Q: The target is a bacterial phage-related protein with this sequence: MKEFTAYIGEKFTIEWYSDEKEKSDVLDYFNELPDDLKIRTLVLFKKFADIGEIKDKTKFNFEGDSIFAFKPIPHRFLCFFVKGKKIIITNAFVKKTDKLPKNEKIRAIKRREDYETRSKKGIYY

The starting design is a 67-residue minibinder: QHVPESKLQKEFLKVKAEYEKQKGKGLSEAFQIYAIKLLLAIISNGYSELRTQFLKDIDVELVMGLN

In silico complex, binder last:
Amino acid sequence: MKEFTAYIGEKFTIEWYSDEKEKSDVLDYFNELPDDLKIRTLVLFKKFADIGEIKDKTKFNFEGDSIFAFKPIPHRFLCFFVKGKKIIITNAFVKKTDKLPKNEKIRAIKRREDYETRSKKGIYY
Amino acid sequence: QHVPESKLQKEFLKVKAEYEKQKGKGLSEAFQIYAIKLLLAIISNGYSELRTQFLKDIDVELVMGLN
Repeated sequence: MKEFTAYIGEKFTIEWYSDEKEKSDVLDYFNELPDDLKIRTLVLFKKFADIGEIKDKTKFNFEGDSIFAFKPIPHRFLCFFVKGKKIIITNAFVKKTDKLPKNEKIRAIKRREDYETRSKKGIYY
Repeated sequence: QHVPESKLQKEFLKVKAEYEKQKGKGLSEAFQIYAIKLLLAIISNGYSELRTQFLKDIDVELVMGLN
């Protein structure tokens, strides 16, 4: 079984998205972060997954189209919510402007659709 | 390099015990360095359950001095 669990919280479980080849670009991104940012990212995941919210919009925010972002500055980790109290982290990038890059949001939406399709077919897990 | 999970789990239990001794009195710099090194080893080896347990049991923001 491939391990794509990011954090198991009291309210949610956070997972890294993986493609049909069982690869996770976003987990690779995380693993290449500087050490302090790896820890800061996991702290944000823990706070949301245990408490169920982060009110500070500079740390967690809705990005529209049912896509949310964890924001360990200067990075953004896009995600979506799934039935069964799961959150799937889809992709990450360095924020260069105040606006969410259109291509990154499209990528998150496509990965959500892929997750949903493969899950319905019983081939994601 | 690859470190067995059982070894990191034993180190975690030691770190947890020391954390409980110090958390009300102020964490020593030596302990802070050691605890963070252990967490980073757990992260780099991909032991997700041990990582989750570390983050639940130890206030990492306090250990890093971020509070």

How does it sit on the target?

A: Every structure and binding effect described here is a computed prediction, not an experimental finding. The binder's helix 2 lays Ile36, Leu39, Leu40 and Ile43 across a hydrophobic patch formed by target Phe30, Ile39 and Leu42. Helix 3 follows the target strand around Tyr7, while helix 4 meets target Ile39, Val43 and Lys47. Each variant is compared with the parent, the best design so far.

Q: What happens with Thr52Phe/Leu55Met in the binder's helix 3?

A: Thr52 rests against target Tyr7 and Ile8 and hydrogen-bonds to the Ile8 backbone, while Leu55 touches target Tyr7 and Leu42. Predicted affinity is essentially unchanged, so the parent stays. Phe52 spreads along target Thr5 to Ile8 without the hydrogen bond, and Met55 adds target Val43 and Lys46. Binder Ile43 and Ser48 lose contacts, so gains and losses may cancel.

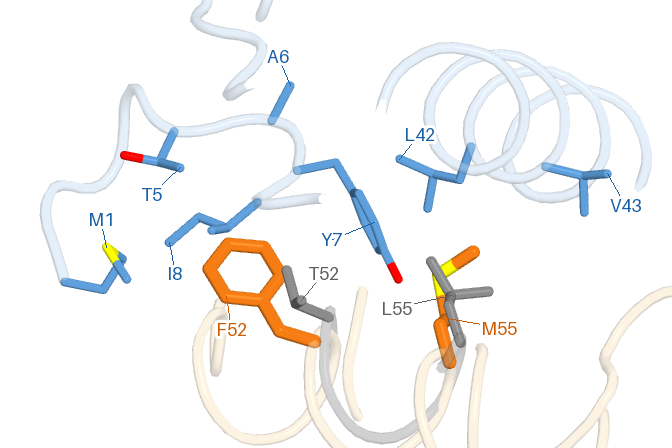
Thr52Phe/Leu55Met near target Tyr7, Ile8 and Leu42, with old side chains gray, new ones orange and target residues blue. The close-ups each come from a single predicted structure, whose polar contacts are dashed; some don't hold up in repeat predictions, and the text doesn't count them.

Q: And Leu55Phe alone, where leucine meets target Tyr7 and Leu42?

A: It ranks lower. The ring keeps those partners and reaches target Val43 and Lys46, but binder Ser48 and Lys56 stop packing against target Glu3 and Tyr7, respectively. A rigid, bulky ring may unsettle the rest of the helix.

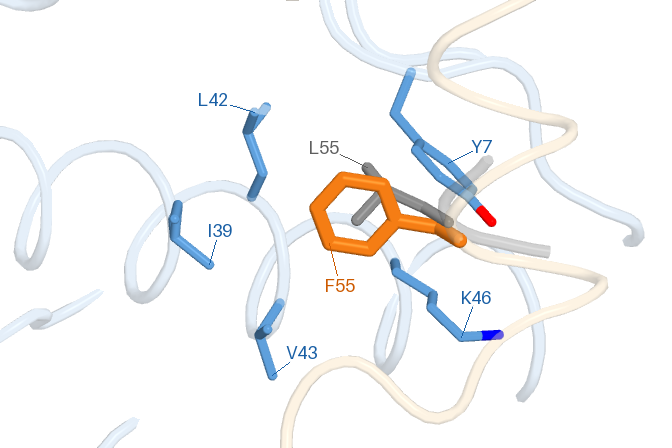
Leu55Phe with target Tyr7, Leu42, Val43 and Lys46.

Q: How does Ser48Asn/Glu61Asp fare?

A: Ser48, in helix 3, touches target Thr5 and hydrogen-bonds to Glu3. Glu61, in helix 4, lies against target Val43 and forms a salt bridge with Lys47. The pair is predicted to diminish binding. Asn48 bonds to the target's Thr5 backbone instead, Asp61 keeps the bridge but leaves Val43, and binder Leu55 loses target Leu42. Shortening the acid may cost useful packing, though either substitution could be responsible.

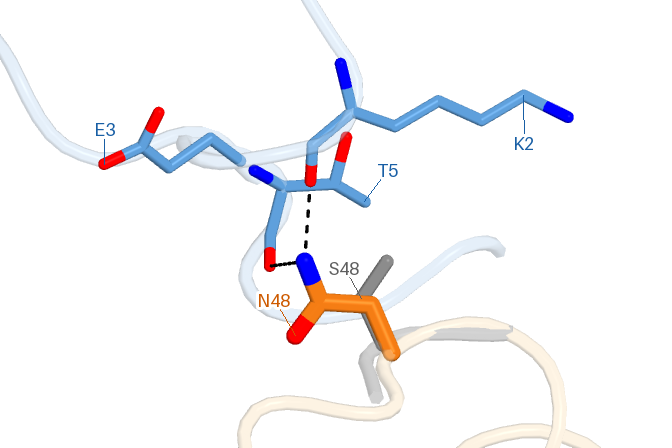
Ser48Asn beside target Lys2, Glu3 and Thr5.

Q: What about Glu11Ala/Arg51Ile?

A: Glu11, in helix 1, has no lasting contact with the target. Arg51, in helix 3, hydrogen-bonds to the backbone of target Thr5 and Ala6 and touches Leu42. This variant ranks higher and becomes the parent. Ala11 stays off the interface and Ile51 only grazes Leu42, so the contacts do not explain the gain. Holding a flexible, charged arginine in place may cost more than its bonds repay, but neither substitution is isolated.

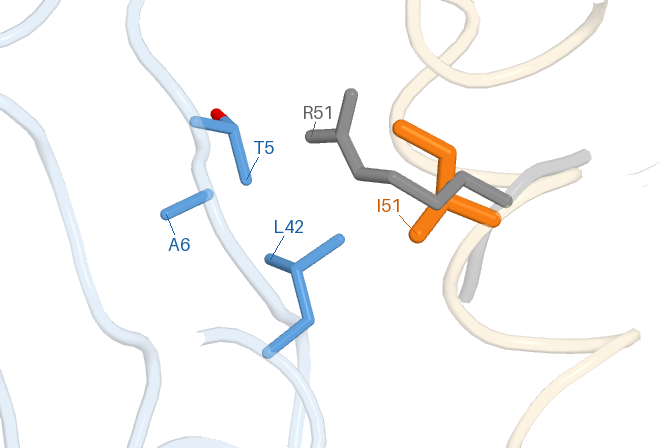
Arg51Ile with target Thr5, Ala6 and Leu42.

Q: On this parent, what does Glu61Ser do?

A: It replaces the glutamate that meets target Val43 and Lys47, and predicted affinity decreases. Ser61 holds neither partner, and binder Met64 loses its contact with target Asp36. Short and uncharged, serine probably cannot supply either the packing or the charge pairing.

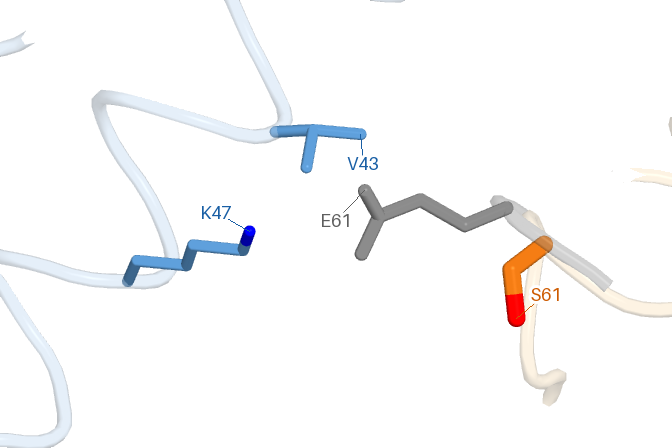
Glu61Ser beside target Val43 and Lys47.

Q: What comes of Leu40Phe/Lys56Trp?

A: Leu40, in helix 2, sits against target Asp35 and Ile39. Lys56, in helix 3, lies along target Tyr7 and forms salt bridges with Glu10 and Asp50. The variant is predicted to bind far worse, and it cannot be placed reliably on the target. Removing the positive charge from an acidic site is a plausible cause, as is crowding by either ring.

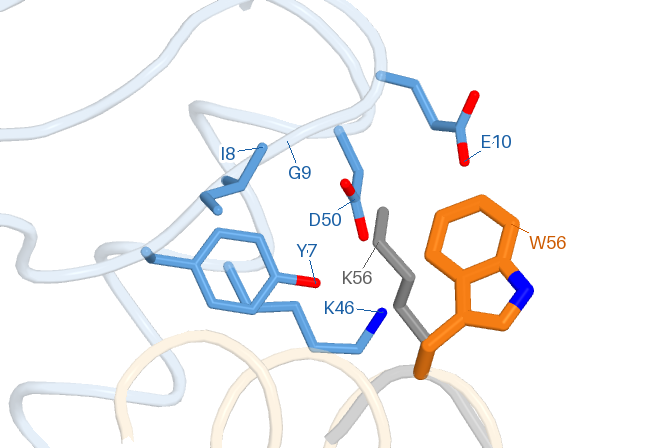
Lys56Trp, laid onto the parent's pose, with target Tyr7, Glu10 and Asp50.

Q: And Lys14Ala?

A: Lys14, in helix 1, does not engage the target. The ranking holds level, and the parent is retained. Alanine finds no partner either, which suggests that this side chain matters little to the interface.

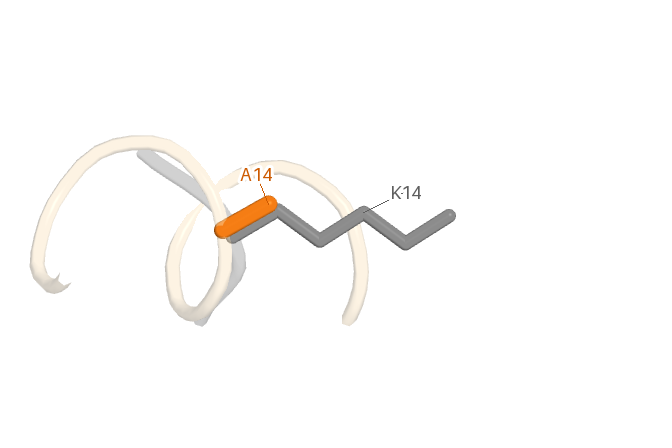
Lys14Ala, with no target residue near enough to draw.

Q: What is the effect of Ser48Asn/Lys56Ser?

A: In this parent Ser48 touches target Thr5, and Lys56 holds target Tyr7, Glu10 and Asp50. Predicted affinity decreases sharply, leaving no trustworthy bound arrangement. Both variants that remove Lys56 fare very badly, which points to its salt bridges. Each carries another substitution, however, and Asn48 also appears in an earlier, lower-ranking pair.

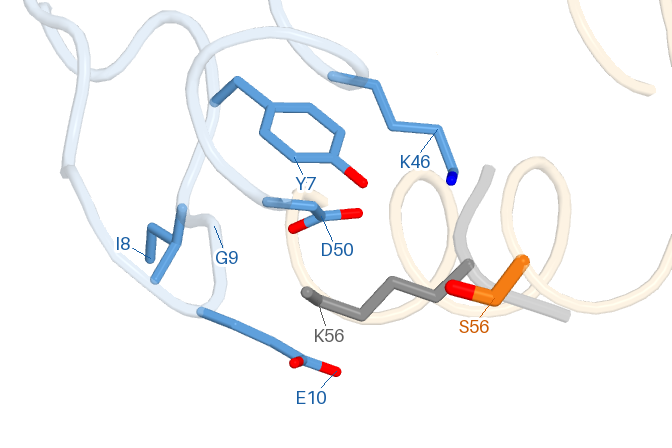
Lys56Ser with target Tyr7, Glu10 and Asp50.

Q: How about Ile51Ala/Met64Glu?

A: Ile51 brushes target Leu42, while Met64, in helix 4, covers target Asp36 and Ile39. The variant ranks far lower, and its position is too uncertain for contacts to be read. Glutamate would put a negative charge beside acidic Asp36 and hydrophobic Ile39, a likely mismatch, although trimming Ile51 may contribute.

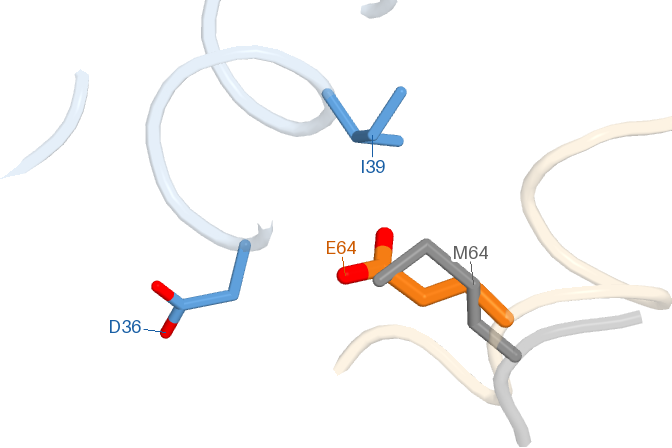
Met64Glu beside target Asp36 and Ile39.

Q: What if Met64Trp replaces that methionine against target Asp36 and Ile39?

A: The design is predicted to bind worse. Tryptophan touches the same residues, so the contacts offer no explanation. A slim, flexible methionine may simply follow this surface better than a broad ring.

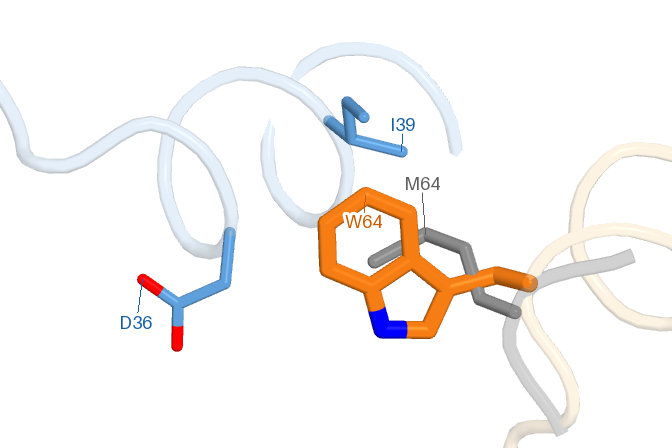
Met64Trp with target Asp36 and Ile39.

Q: What does Leu38Val do?

A: Leu38 belongs to helix 2 but has no regular partner on the target. The substitution is predicted to boost binding and is carried forward. Val38 has no partner either, so the benefit is presumably indirect, perhaps through the way the binder's own helices fit together.

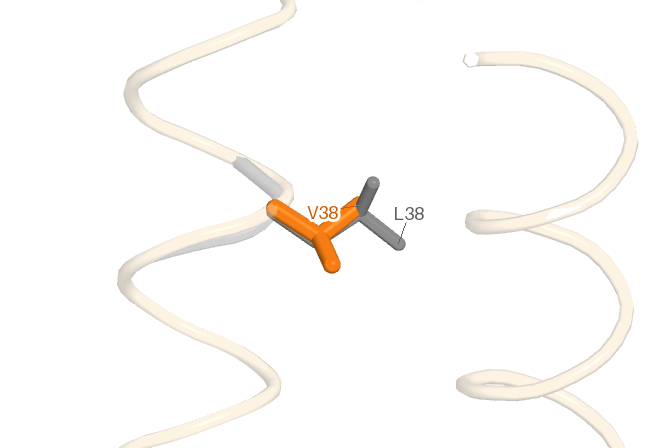
Leu38Val, with no target residue in drawing range.

Q: And Gln32Arg in the same helix?

A: Gln32 also makes no persistent contact with the target. Predicted affinity increases, making this the new parent. Arg32 forms no stable contact itself, but binder Leu55 now reaches target Lys46. A small shift in seating or a longer-range electrostatic effect could be at work.

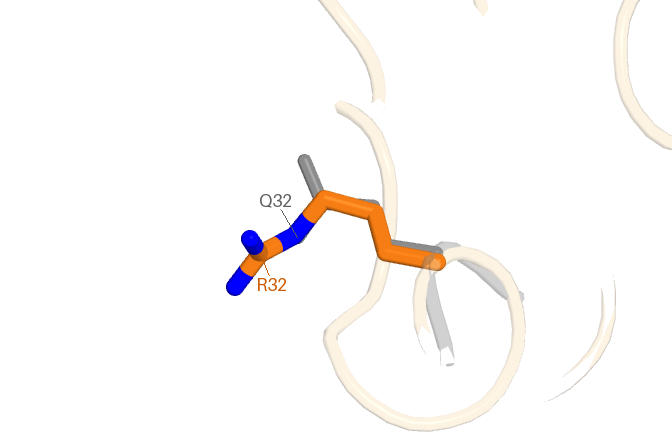
Gln32Arg, with no target residue close enough to show.

Q: How does Ile43Leu compare?

A: Ile43, in helix 2, nestles against target Phe30 and Leu42. The variant is predicted to bind far worse. Leu43 keeps Leu42 but loses Phe30, while binder Val60 settles against target Ile39. Leucine and isoleucine share a size and differ in branching, so this site appears to select for shape as well as hydrophobicity.

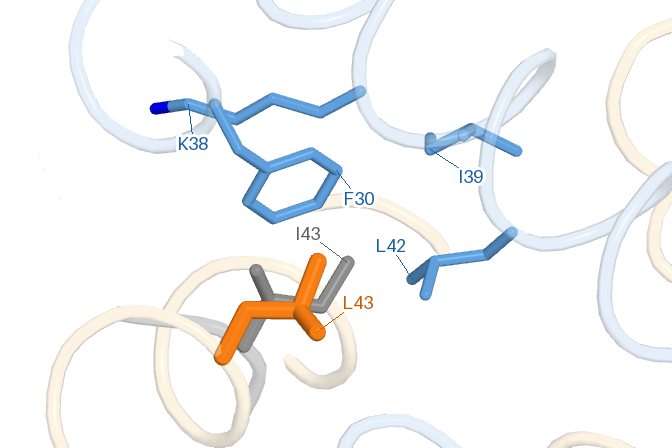
Ile43Leu with target Phe30, Ile39 and Leu42.

Q: What happens with Val60Ile?

A: Val60, in helix 4, only skims target Ile39 and Val43. Predicted binding shows no clear change, and the parent stays. The larger Ile60 rests against Ile39, but binder Ile36 loses that same residue and binder Leu55 loses target Lys46. The substitution seems to redistribute packing without adding to it.

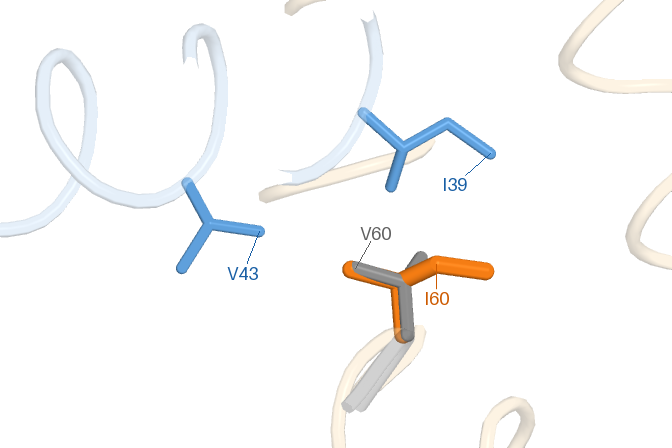
Val60Ile beside target Ile39 and Val43.

Q: What about Glu61Met, at the glutamate that meets target Val43 and Lys47?

A: It ranks lower. Met61 keeps Val43 but cannot form the salt bridge, and binder Val60 gains contact with target Ile39. Aspartate, in its paired variant, keeps only the bridge, methionine only the packing, and serine neither. Glutamate probably suits the site because it supplies both reach and charge.

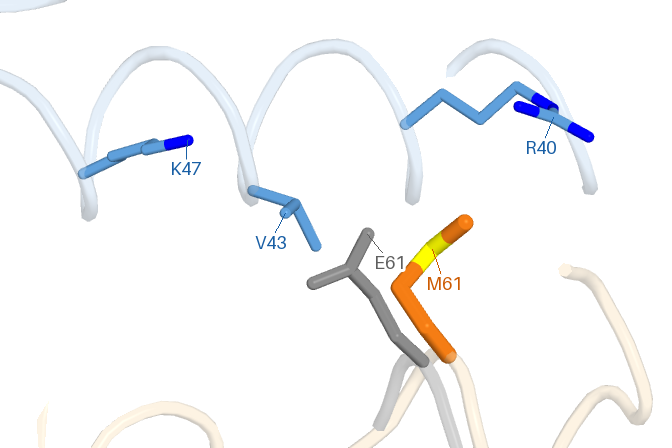
Glu61Met with target Arg40, Val43 and Lys47.

Q: And Ser44Lys?

A: Ser44, in helix 2, has no consistent target partner. The variant ranks alongside the parent and is not kept. Lys44 finds no partner either, and binder Leu55 lets go of target Lys46, which suggests that this contact is not decisive by itself.

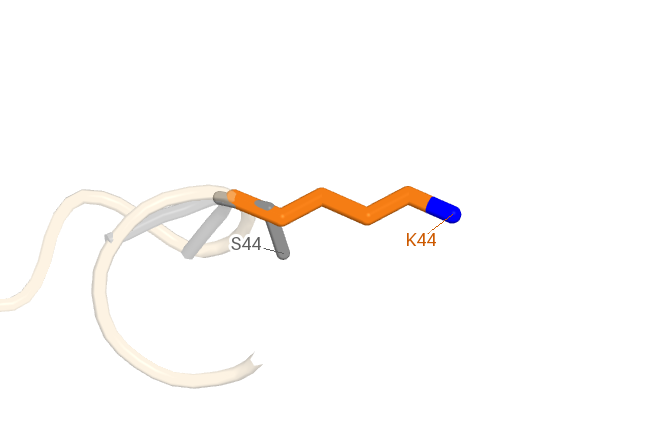
Ser44Lys, with no target residue near enough to appear.

Q: What does Ile51Val change?

A: Ile51 now lightly brushes target Ala6 and Leu42. Predicted affinity holds steady, so isoleucine remains. Val51 just grazes Leu42, consistent with a peripheral position where either branched hydrophobic side chain serves.

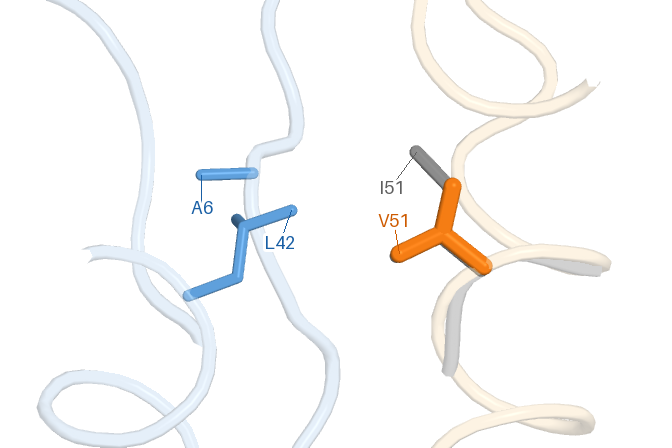
Ile51Val beside target Ala6 and Leu42.

Q: How does Gly46His fare?

A: Gly46 lies in the loop between helices 2 and 3, with no sustained target contact. The ranking is effectively unchanged, and the parent stands. His46 reaches target Leu27, but this contact at the rim may be too exposed to add much.

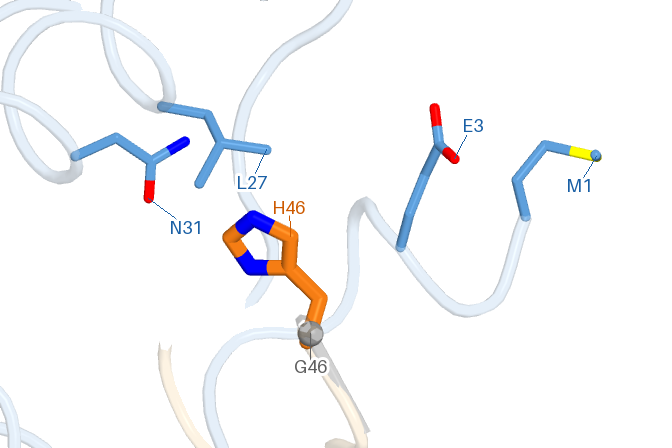
Gly46His with target Glu3, Leu27 and Asn31.

Q: What about Leu55Asn?

A: Leu55 sits among target Tyr7, Leu42 and Lys46. The substitution is predicted to diminish binding greatly, and no dependable placement emerges. A polar amide would probably give up water in this largely hydrophobic spot without finding hydrogen bonds in return.

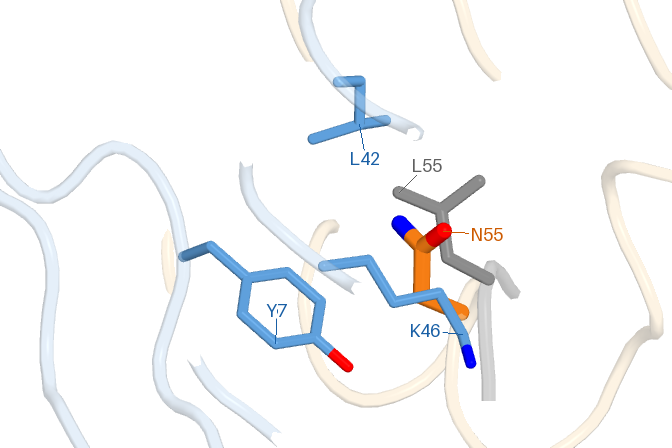
Leu55Asn with target Tyr7, Leu42 and Lys46.

Q: Which design is best overall?

A: The one carrying Glu11Ala/Gln32Arg/Leu38Val/Arg51Ile: QHVPESKLQKAFLKVKAEYEKQKGKGLSEAFRIYAIKVLLAIISNGYSELITQFLKDIDVELVMGLN

It ranks far higher than the starting design, and its interface is predicted with confidence. None of its substituted side chains makes a firm contact with the target.

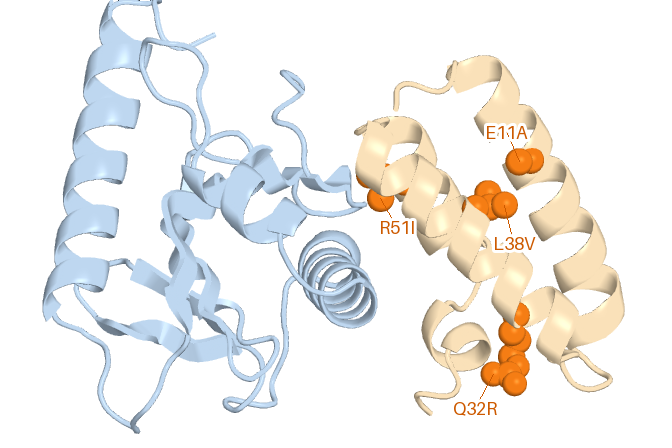
The final complex, with the target pale blue, the binder pale orange and side chains that differ from the start as orange spheres.

Q: What does this target want from a binder?

A: The predictions favor closely fitting aliphatic side chains over target Phe30, Ile39 and Leu42, supplied by binder Ile36, Leu39, Leu40, Ile43 and Leu55. Shape counts: position 43 prefers isoleucine to leucine, position 55 prefers leucine to phenylalanine, and position 64 prefers methionine to tryptophan. Around that core, they favor long charged side chains that both pack and pair. Binder Glu61 does so with target Val43 and Lys47, and binder Lys56 with target Tyr7, Glu10 and Asp50, though the case for lysine rests on paired substitutions. Binder Ser48 and Thr52 line the target strand, and Leu66 rests on target Arg40.

The predictions argue against asparagine at binder position 55, an uncharged residue at 61 and, less certainly, an acid at 64 or loss of the positive charge at 56. Extra contacts at 46 or 60 bring no predicted gain. What is favored is keeping the main interface intact and tuning around it, with Arg32, Val38 and, alongside Ala11, a branched hydrophobic residue at 51.